Substitutions in a nanobody designed against dephospho-CoA kinase

The target was dephospho-CoA kinase from the Patescibacteria group.

Target sequence: MTAKNMIIGLTGKMAAGKGTVAGYLVEQGYVYHSLSDVLRGELERRGVPESIPNLIDVGNELRTIEGPGVLGKRILKMIQDADENKALADSIRHPAEIQALRHIQEFYLIGVDAPQAIRYKRMAARGRSGDEMTFDQFQENDNKQLKSDDPNSQQILDCLKQADYTIVNEGSLDELRQKIDSILKEMDRSAK

Starting nanobody (the binder), numbered sequentially like the target: QVQLQESGGGLVQAGGSLRLSCAASERSIRLYNTGWFRQAPGREREFLAQIRGLSGSTYYAESVKDRTTISRDNAKNTVYLEMNNLNADDTGIYFCAAVEVVDDDDPPPYDYWGQGTQVTVSS

Computed backbone of the complex, before any changes:
């Protein structure tokens, strides 16, 4: 039976290192999908330039019109249409997106976290436009992203509470990979 | 960090095609979202296409979508831009640019840029 499709979801705090976790999982054979790529595709269809405000606006619009789980449902459909055995759903930011994905038998959510000071240092070291904030500004923005009373906005703290596994990415790359390997071994033991 | 080198520019006849290469070194191009841009004399830099590092998803500016293809060869660590049916308006300096995939929602500002390659379309 080919019903052994597995989806790993990723959620996590700003600059915690989700991309590094995702890259390692791709090396382990997981096919990468991003909930944010649904938004980028929608902007492309509309002829609207990609920007943080435009991504937020279209995401909120889609969640309002089609329900807060819409991005999860669309990613699940893409994975099923491609008949992928091992898939990665990155950029989960809302509990309803988790609910949409948990309908399959083998879905696991990994939360990626790191101490705020480390996350600030990582963001500041990149020197990107929009990353030129002080620690206090970073902290204020970080806190706003973790929780919102708007049911259609990002709910990262609630997503982290629902994670099956949590990685605290505060050490070396080798330590991070070892944590991921341990989680994968636990998933294998739990699989039917 | 990642270093980018464009090649493949030059003189092209109107109605013809171009194929540009963006060879990356020092880091795997798969760890970056990579884009192509162009700048005509006296105009602002224009986004053409992007390929995302982890997903391989591609996105195109509406003005060129019907005649443009971005692609990637991970083994050669190279991103390509193909554009067909060229006209005089396509003359300019073409740049590849990259941004590291740390947060999938990273904005389009790119951190690393190639030197650019000139494309001139003659009529």
């Amino acid at each position: 039976m080919t019903a052994k499709n597995m989806i790993i979801g990723l959620t996590g705090k700003m600059a915690a290192g989700k991309g590094t976790v995702a890259g390692y999982l791709v090396e382990q054979g997981y096919v990468y999908h991003s909930l944010s790529d649904v938004l980028r595709g929608e902007l492309e269809r509309r002829g609207v330039p990609e920007s943080i405000p435009n991504l937020i606006d279209v995401g909120n619009e889609l969640r309002t019109i089609e329900g807060p789980g819409v991005l999860g449902k669309r990613i699940l459909k893409m994975i099923q249409d491609a008949d992928e055995n091992k898939a990665l759903a990155d950029s989960i930011r809302h509990p309803a997106e988790i609910q949409a994905l948990r309908h399959i038998q083998e879905f696991y959510l990994i939360g990626v976290d790191a101490p705020q000071a480390i996350r600030y240092k990582r963001m500041a070291a990149r020197g990107r436009s929009g990353d030129e904030m002080t620690f206090d500004q970073f902290q204020e923005n970080d806190n706003k992203q973790l929780k919102s009373d708007d049911p259609n906005s990002q709910q990262i703290l609630d997503c982290l509470k629902q994670a099956d596994y949590t990685i605290v990415n505060e050490g070396s790359l080798d330590e991070l990979r070892q944590k991921i390997d341990s989680i994968l071994k636990e998933m294998d033991r739990s699989a039917k | 960090q990642v270093q980018l080198q464009e090649s493949g520019g030059g003189l092209v006849q109107a109605g013809g095609s171009l194929r540009l290469s963006c060879a990356a070194s020092e880091r795997s191009i798969r760890l970056y979202n990579t884009g192509w841009f162009r700048q005509a004399p006296g105009r602002e830099r224009e986004f053409l296409a992007q390929i995302r590092g982890l997903s391989g998803s591609t996105y195109y500016a509406e003005s060129v979508k019907d005649r443009t293809t971005i692609s990637r060869d991970n083994a050669k660590n190279t991103v390509y831009l193909e554009m067909n049916n060229l006209n005089a308006d396509d003359t300019g300096i073409y740049f590849c640019a990259a941004v590291e995939v740390v947060d999938d929602d990273d904005p389009p500002p790119y951190d690393y840029w190639g030197q650019g390659t000139q494309v001139t379309v003659s009529s």

All structures and effects on binding were computed, so they are plausible estimates rather than measurements.

In the S57W+Y59L+P109N mutant, predicted recognition of the target was improved over the starting design. Binder S57 and Y59, in CDR2, had both hydrogen-bonded to target D37. The new W57 packed against target D37, R40 and G41, whereas L59 made no steady contact and N109, in CDR3, only grazed the target. The broad indole ring may have covered this patch better than the hydroxyl groups had, although its effect was not isolated. All three substitutions were carried forward.

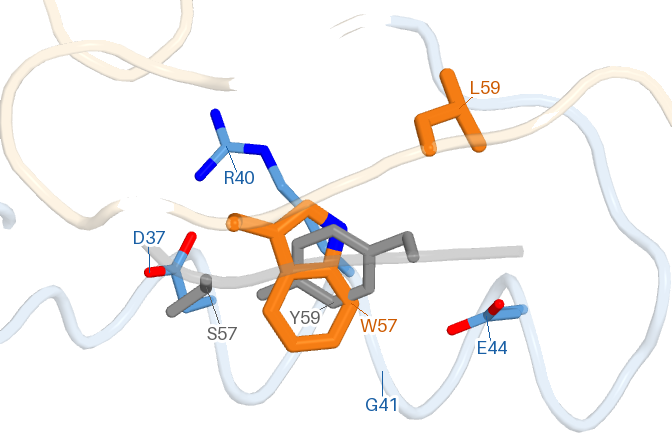
S57W and Y59L near target D37, R40, G41 and E44, with old side chains in gray, new ones in orange and target residues in blue. In every panel, a dashed line is a polar contact in that particular model; a bond that most other predictions lack is treated as absent in the text.

R30L was predicted to be about equivalent to the best design so far. In CDR1, the arginine had only brushed target V26, and the leucine packed against it. This hydrophobic contact apparently added little, and R30 was retained.

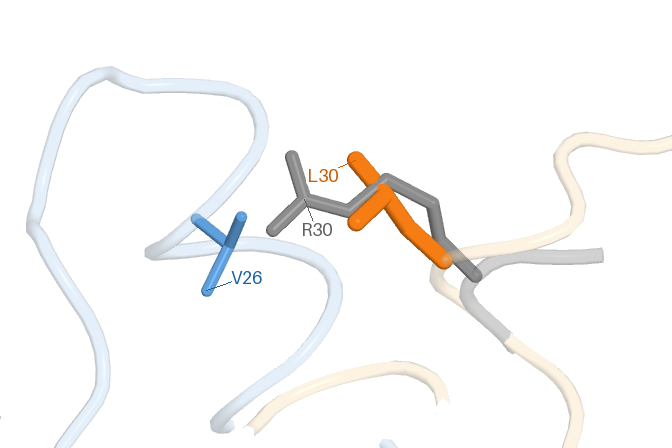
R30L beside target V26.

The E100K+V101I+V102I+D111E mutant showed better predicted binding. All four positions lie in CDR3. Binder I102 kept the valine's main-chain hydrogen bond with target G19 and extended its packing from target R126 to A15 and R122. Binder K100 formed a backbone hydrogen bond to R126 and E111 packed against it, where their predecessors had made only glancing contact, while I101 remained marginal. Closer engagement around R126 may explain the gain, and this mutant became the best design so far.

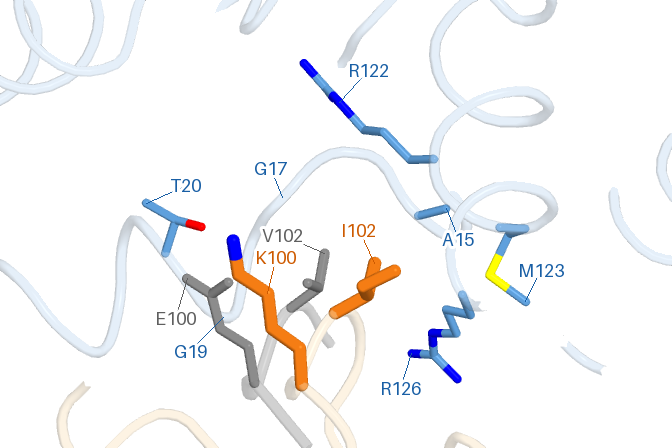
V102I and E100K near target A15, G19, R122 and R126.

With W57S+I101V+N109P in place, predicted binding fell sharply. Binder S57 regained its hydrogen bond to target D37 but gave up the tryptophan's packing, and P109 lost the asparagine's contact with target R128. Position 101 still only grazed target G19. Elsewhere, binder D104 lost hydrogen bonds to target Y32 and S91, suggesting that the reversions disturbed CDR3 as well as CDR2. They were discarded.

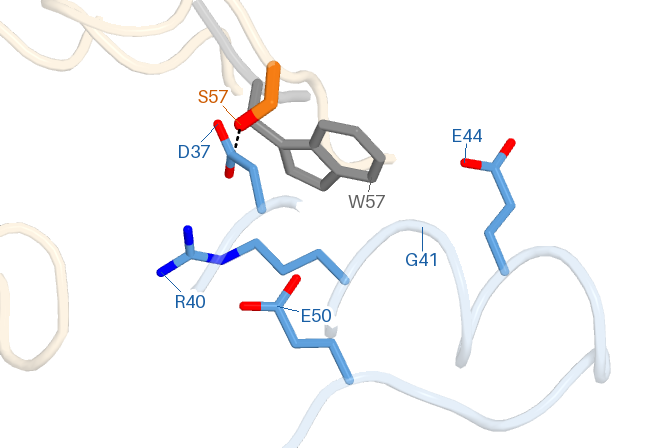
W57S near target D37, R40 and G41.

In the L59Y+I102L+N109E mutant, predicted recognition was poorer than in the best design so far. Binder L102 kept the main-chain bond with target G19 but no longer reached target R122. Binder Y59 gained hydrogen bonds to target R40 and E50, and E109 formed a salt bridge with target R128. Such exposed polar contacts may scarcely repay the cost of displacing water, but the cause of the decline was unclear. The mutant was not kept.

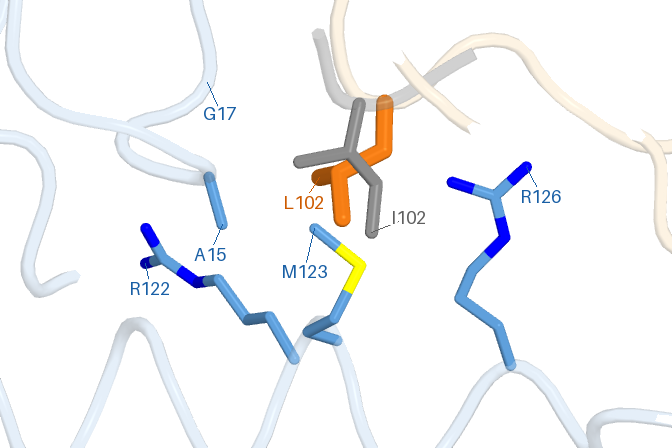
I102L near target A15, R122 and R126.

I102E was predicted to bind more strongly than the best design so far. The glutamate preserved the main-chain bond with target G19 and the packing on target R126, but lost the contacts with target A15 and R122. Binder W57 also drew away from target G41. The contacts therefore did not explain the gain, though a negative charge may suit the nearby arginines even without a salt bridge. E102 was carried forward.

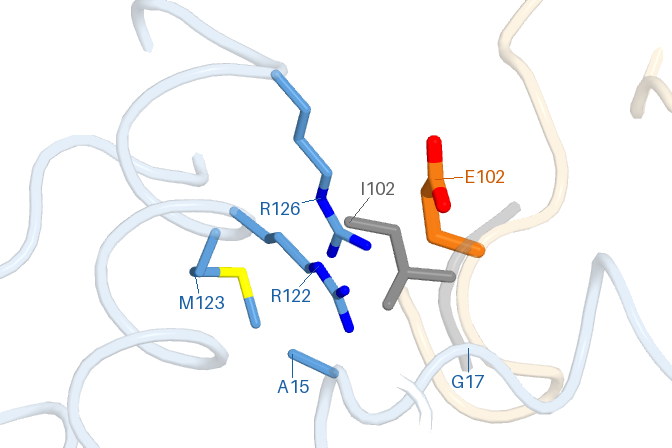
I102E near target A15, R122 and R126.

The L54I+S55R+L59I+D104E mutant showed much poorer predicted binding, with a shifted pose. Binder D104, in CDR3, had hydrogen-bonded to target Y32, S34 and S91 and formed a salt bridge and a backbone hydrogen bond with target R40. The longer E104 kept the first group but lost R40. In CDR2, I54 added packing on target A22 and R55 paired with target D37, while I59 lost target E44. Weakened anchoring around R40 may have outweighed the additions, and the mutant was dropped.

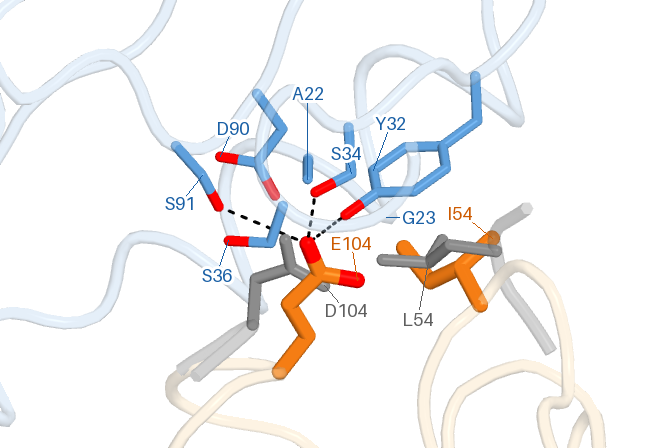
D104E and L54I near target A22, Y32, S34 and S91.

With W57S+I101V+E102R+Y110F in place, predicted binding dropped steeply. Binder R102 kept its main-chain bond but placed a positive charge beside target R126, and S57 lost the tryptophan's packing on target D37 and R40. Positions 101 and 110 made little or no contact before or after. Repulsion and the missing ring were both plausible causes, and nothing was retained.

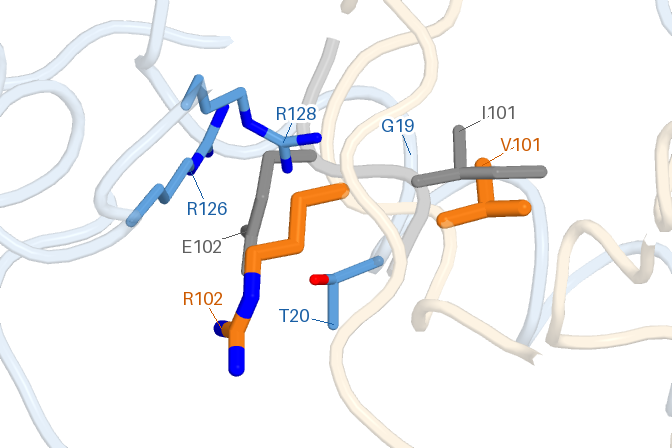
E102R and I101V near target G19, T20 and R126.

In the L59Y+I101L+D104E mutant, predicted recognition was far poorer than in the best design so far. Here binder E104 kept only the backbone hydrogen bond to target R40, and neither Y59 nor L101 made steady contact. As in the earlier E104 mutant, an extra methylene seemed unable to reproduce the aspartate's full network. The mutant was set aside.

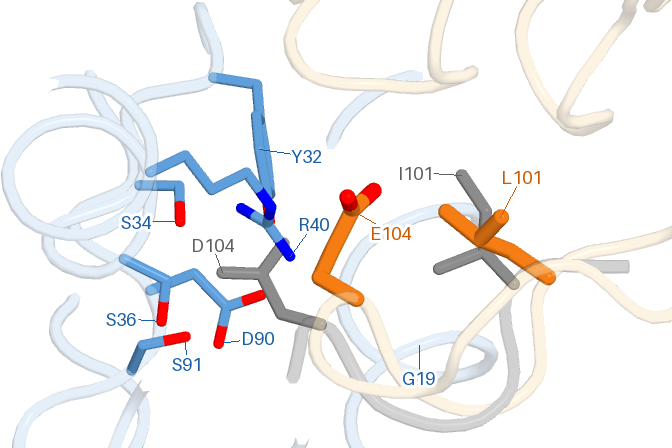
D104E and I101L near target G19, Y32, S34, R40 and S91.

L54Y+L59I+D104V+E111Q was predicted to be much weaker than the best design so far. Binder Y54 packed more widely than the leucine and hydrogen-bonded to the backbone of target G19 and G23, and Q111 bonded to that of target R126. However, I59 lost target E44, and the nonpolar V104 made none of the aspartate's polar contacts. That loss probably outweighed the gains, and the mutant was not adopted.

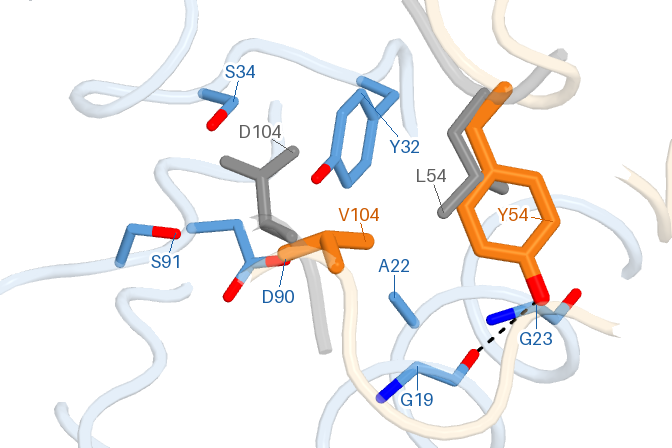
D104V and L54Y near target G19, G23, Y32, S34 and S91.

The L54I+E102D+D104T mutant showed far poorer predicted binding, and its pose moved. Binder T104 left the aspartate's site to pack on target M14. The shorter D102 formed a salt bridge with target R126 but lost the main-chain bond with target G19, while I54 added contacts with target A22 and V26. Releasing both CDR3 anchors may have let the binder slide. It was not kept.

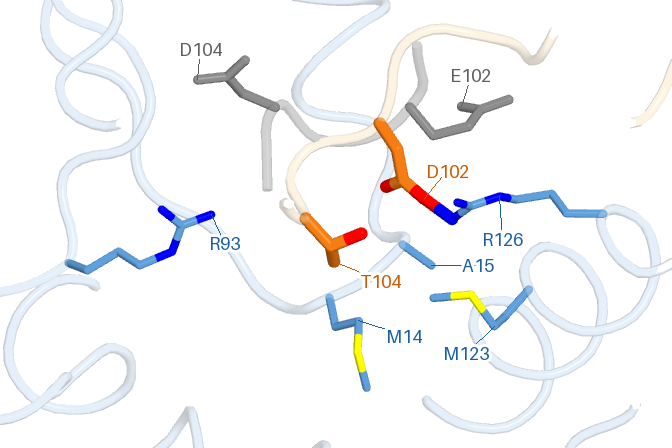
D104T and E102D near target M14, A15 and R126, with the previous binder laid onto the new pose.

With W57S+K100E+E102V in place, predicted binding fell markedly. Binder V102 made the same contacts as the glutamate, and position 100 had little contact in either form. S57 again lost the packing on target D37 and R40, and binder D104 lost its bond to target S91. Loss of the ring, of the charge at 102, or of both could account for this. The reversions were discarded.

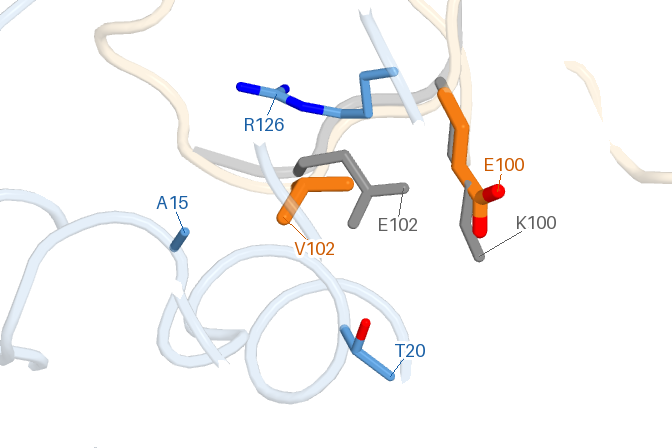
E102V and K100E near target A15, T20 and R126.

In the L31Y+L54F+S55L+E102T mutant, predicted recognition was far worse than in the best design so far, and no reliable pose emerged. Binder L31, in CDR1, had rested on target G23, L54 and S55 on target Y32, and S55 had also bonded to target D37. Larger side chains may have crowded this surface, but without a pose the cause could not be traced. The mutant was dropped.

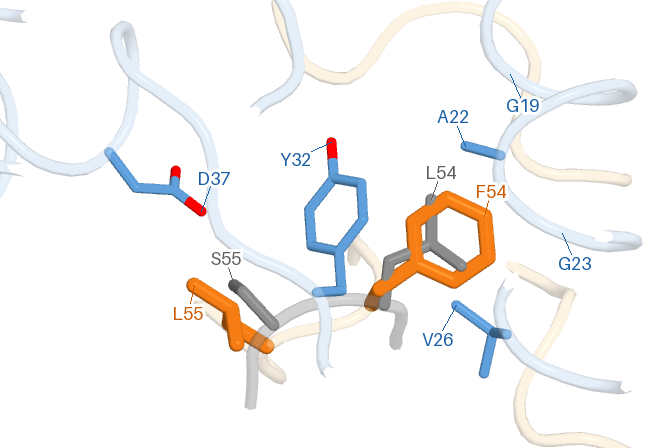
L54F and S55L near target G23, Y32 and D37.

R30K+I101T+E102M was predicted to be much weaker than the best design so far. Binder K30 and T101 remained as peripheral as their predecessors. M102 lost the main-chain bond with target G19 and only brushed target R126, suggesting that this part of CDR3 had loosened. Nothing was carried forward.

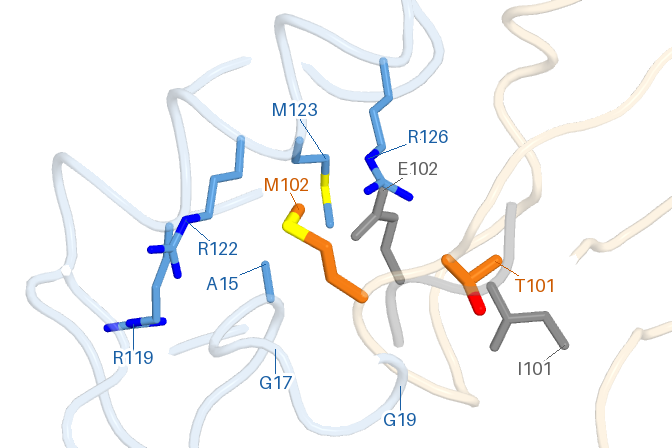
E102M and I101T near target G19, R122 and R126.

The R30M+R52Y+L54I+I101V mutant showed much poorer predicted binding. Binder R52, in CDR2, had formed a salt bridge with target D37, which Y52 exchanged for hydrogen bonds to target R40 and E50. M30 gained packing on target V26 and I54 on target G19, and V101 changed little. Binder L59 and framework K65 both lost target E44. These lost contacts with acidic residues may have contributed, and the mutant was set aside.

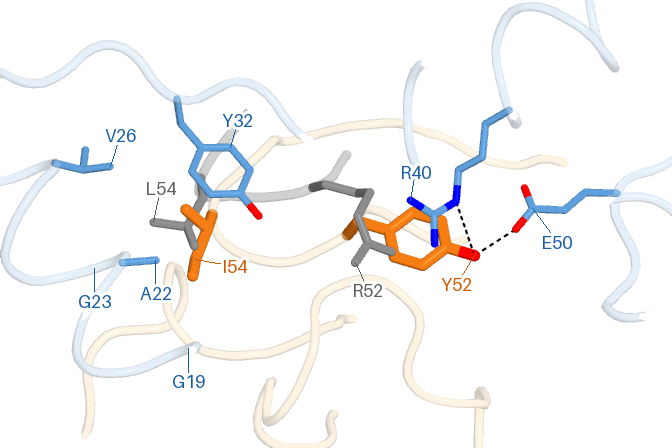
L54I and R52Y near target G19, Y32, R40 and E50.

With R52W+L54G+D103F in place, predicted binding fell severely, and the binder could not be placed reliably. The substitutions removed the side chains behind binder R52's salt bridge with target D37, L54's packing on target Y32 and, in CDR3, D103's salt bridge with target K18. Their separate effects could not be resolved, and none was kept.

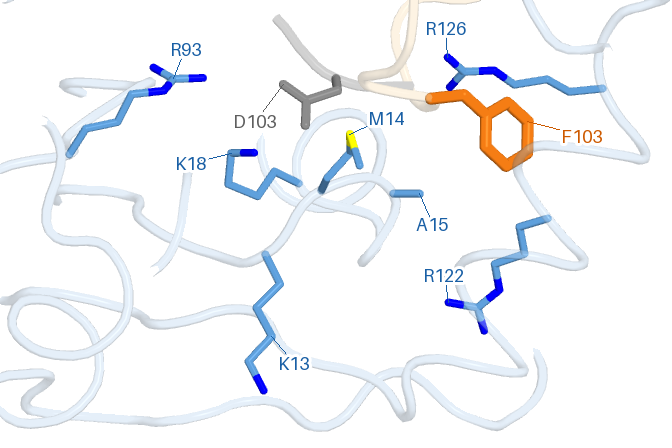
D103F near target K13, K18 and R93, with the mutant laid onto the earlier design's pose.

The best design overall was the I102E mutant, which differed from the start by S57W+Y59L+E100K+V101I+V102E+P109N+D111E. Its interface was modelled with confidence, and its predicted binding was far better than that of the starting design.

Final nanobody: QVQLQESGGGLVQAGGSLRLSCAASERSIRLYNTGWFRQAPGREREFLAQIRGLSGWTLYAESVKDRTTISRDNAKNTVYLEMNNLNADDTGIYFCAAVKIEDDDDPPNYEYWGQGTQVTVSS

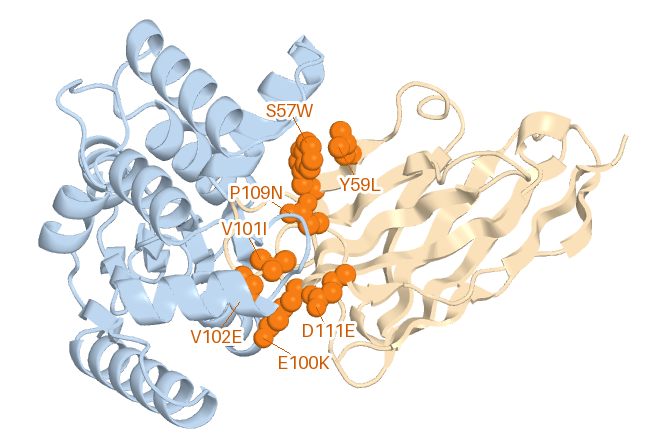
The final complex, with the target in pale blue, the binder in pale orange and side chains that differ from the start as orange spheres.

The predictions favored an acidic CDR3 facing the target's basic residues. Binder E102 lay against target R126 with its main chain bonded to G19, and binder D103, D105 and D106 paired with target K18, R93 and R126, respectively. Binder D104 appeared to need both its charge and its short reach to link target Y32, S34, S91 and R40. In CDR2, the favored arrangement was a large aromatic at 57 over target D37 and R40, arginine at 52 and serine at 55 bonded to D37, and leucines at 54 and 59 against target Y32 and E44.

The predictions argued against replacing binder D104, shrinking W57, or placing a positive charge at 102, although these changes were only tested alongside others. Extra hydrophobic contact at binder position 30 brought no evident benefit, and new contacts elsewhere did not rescue mutants that had lost the central ones.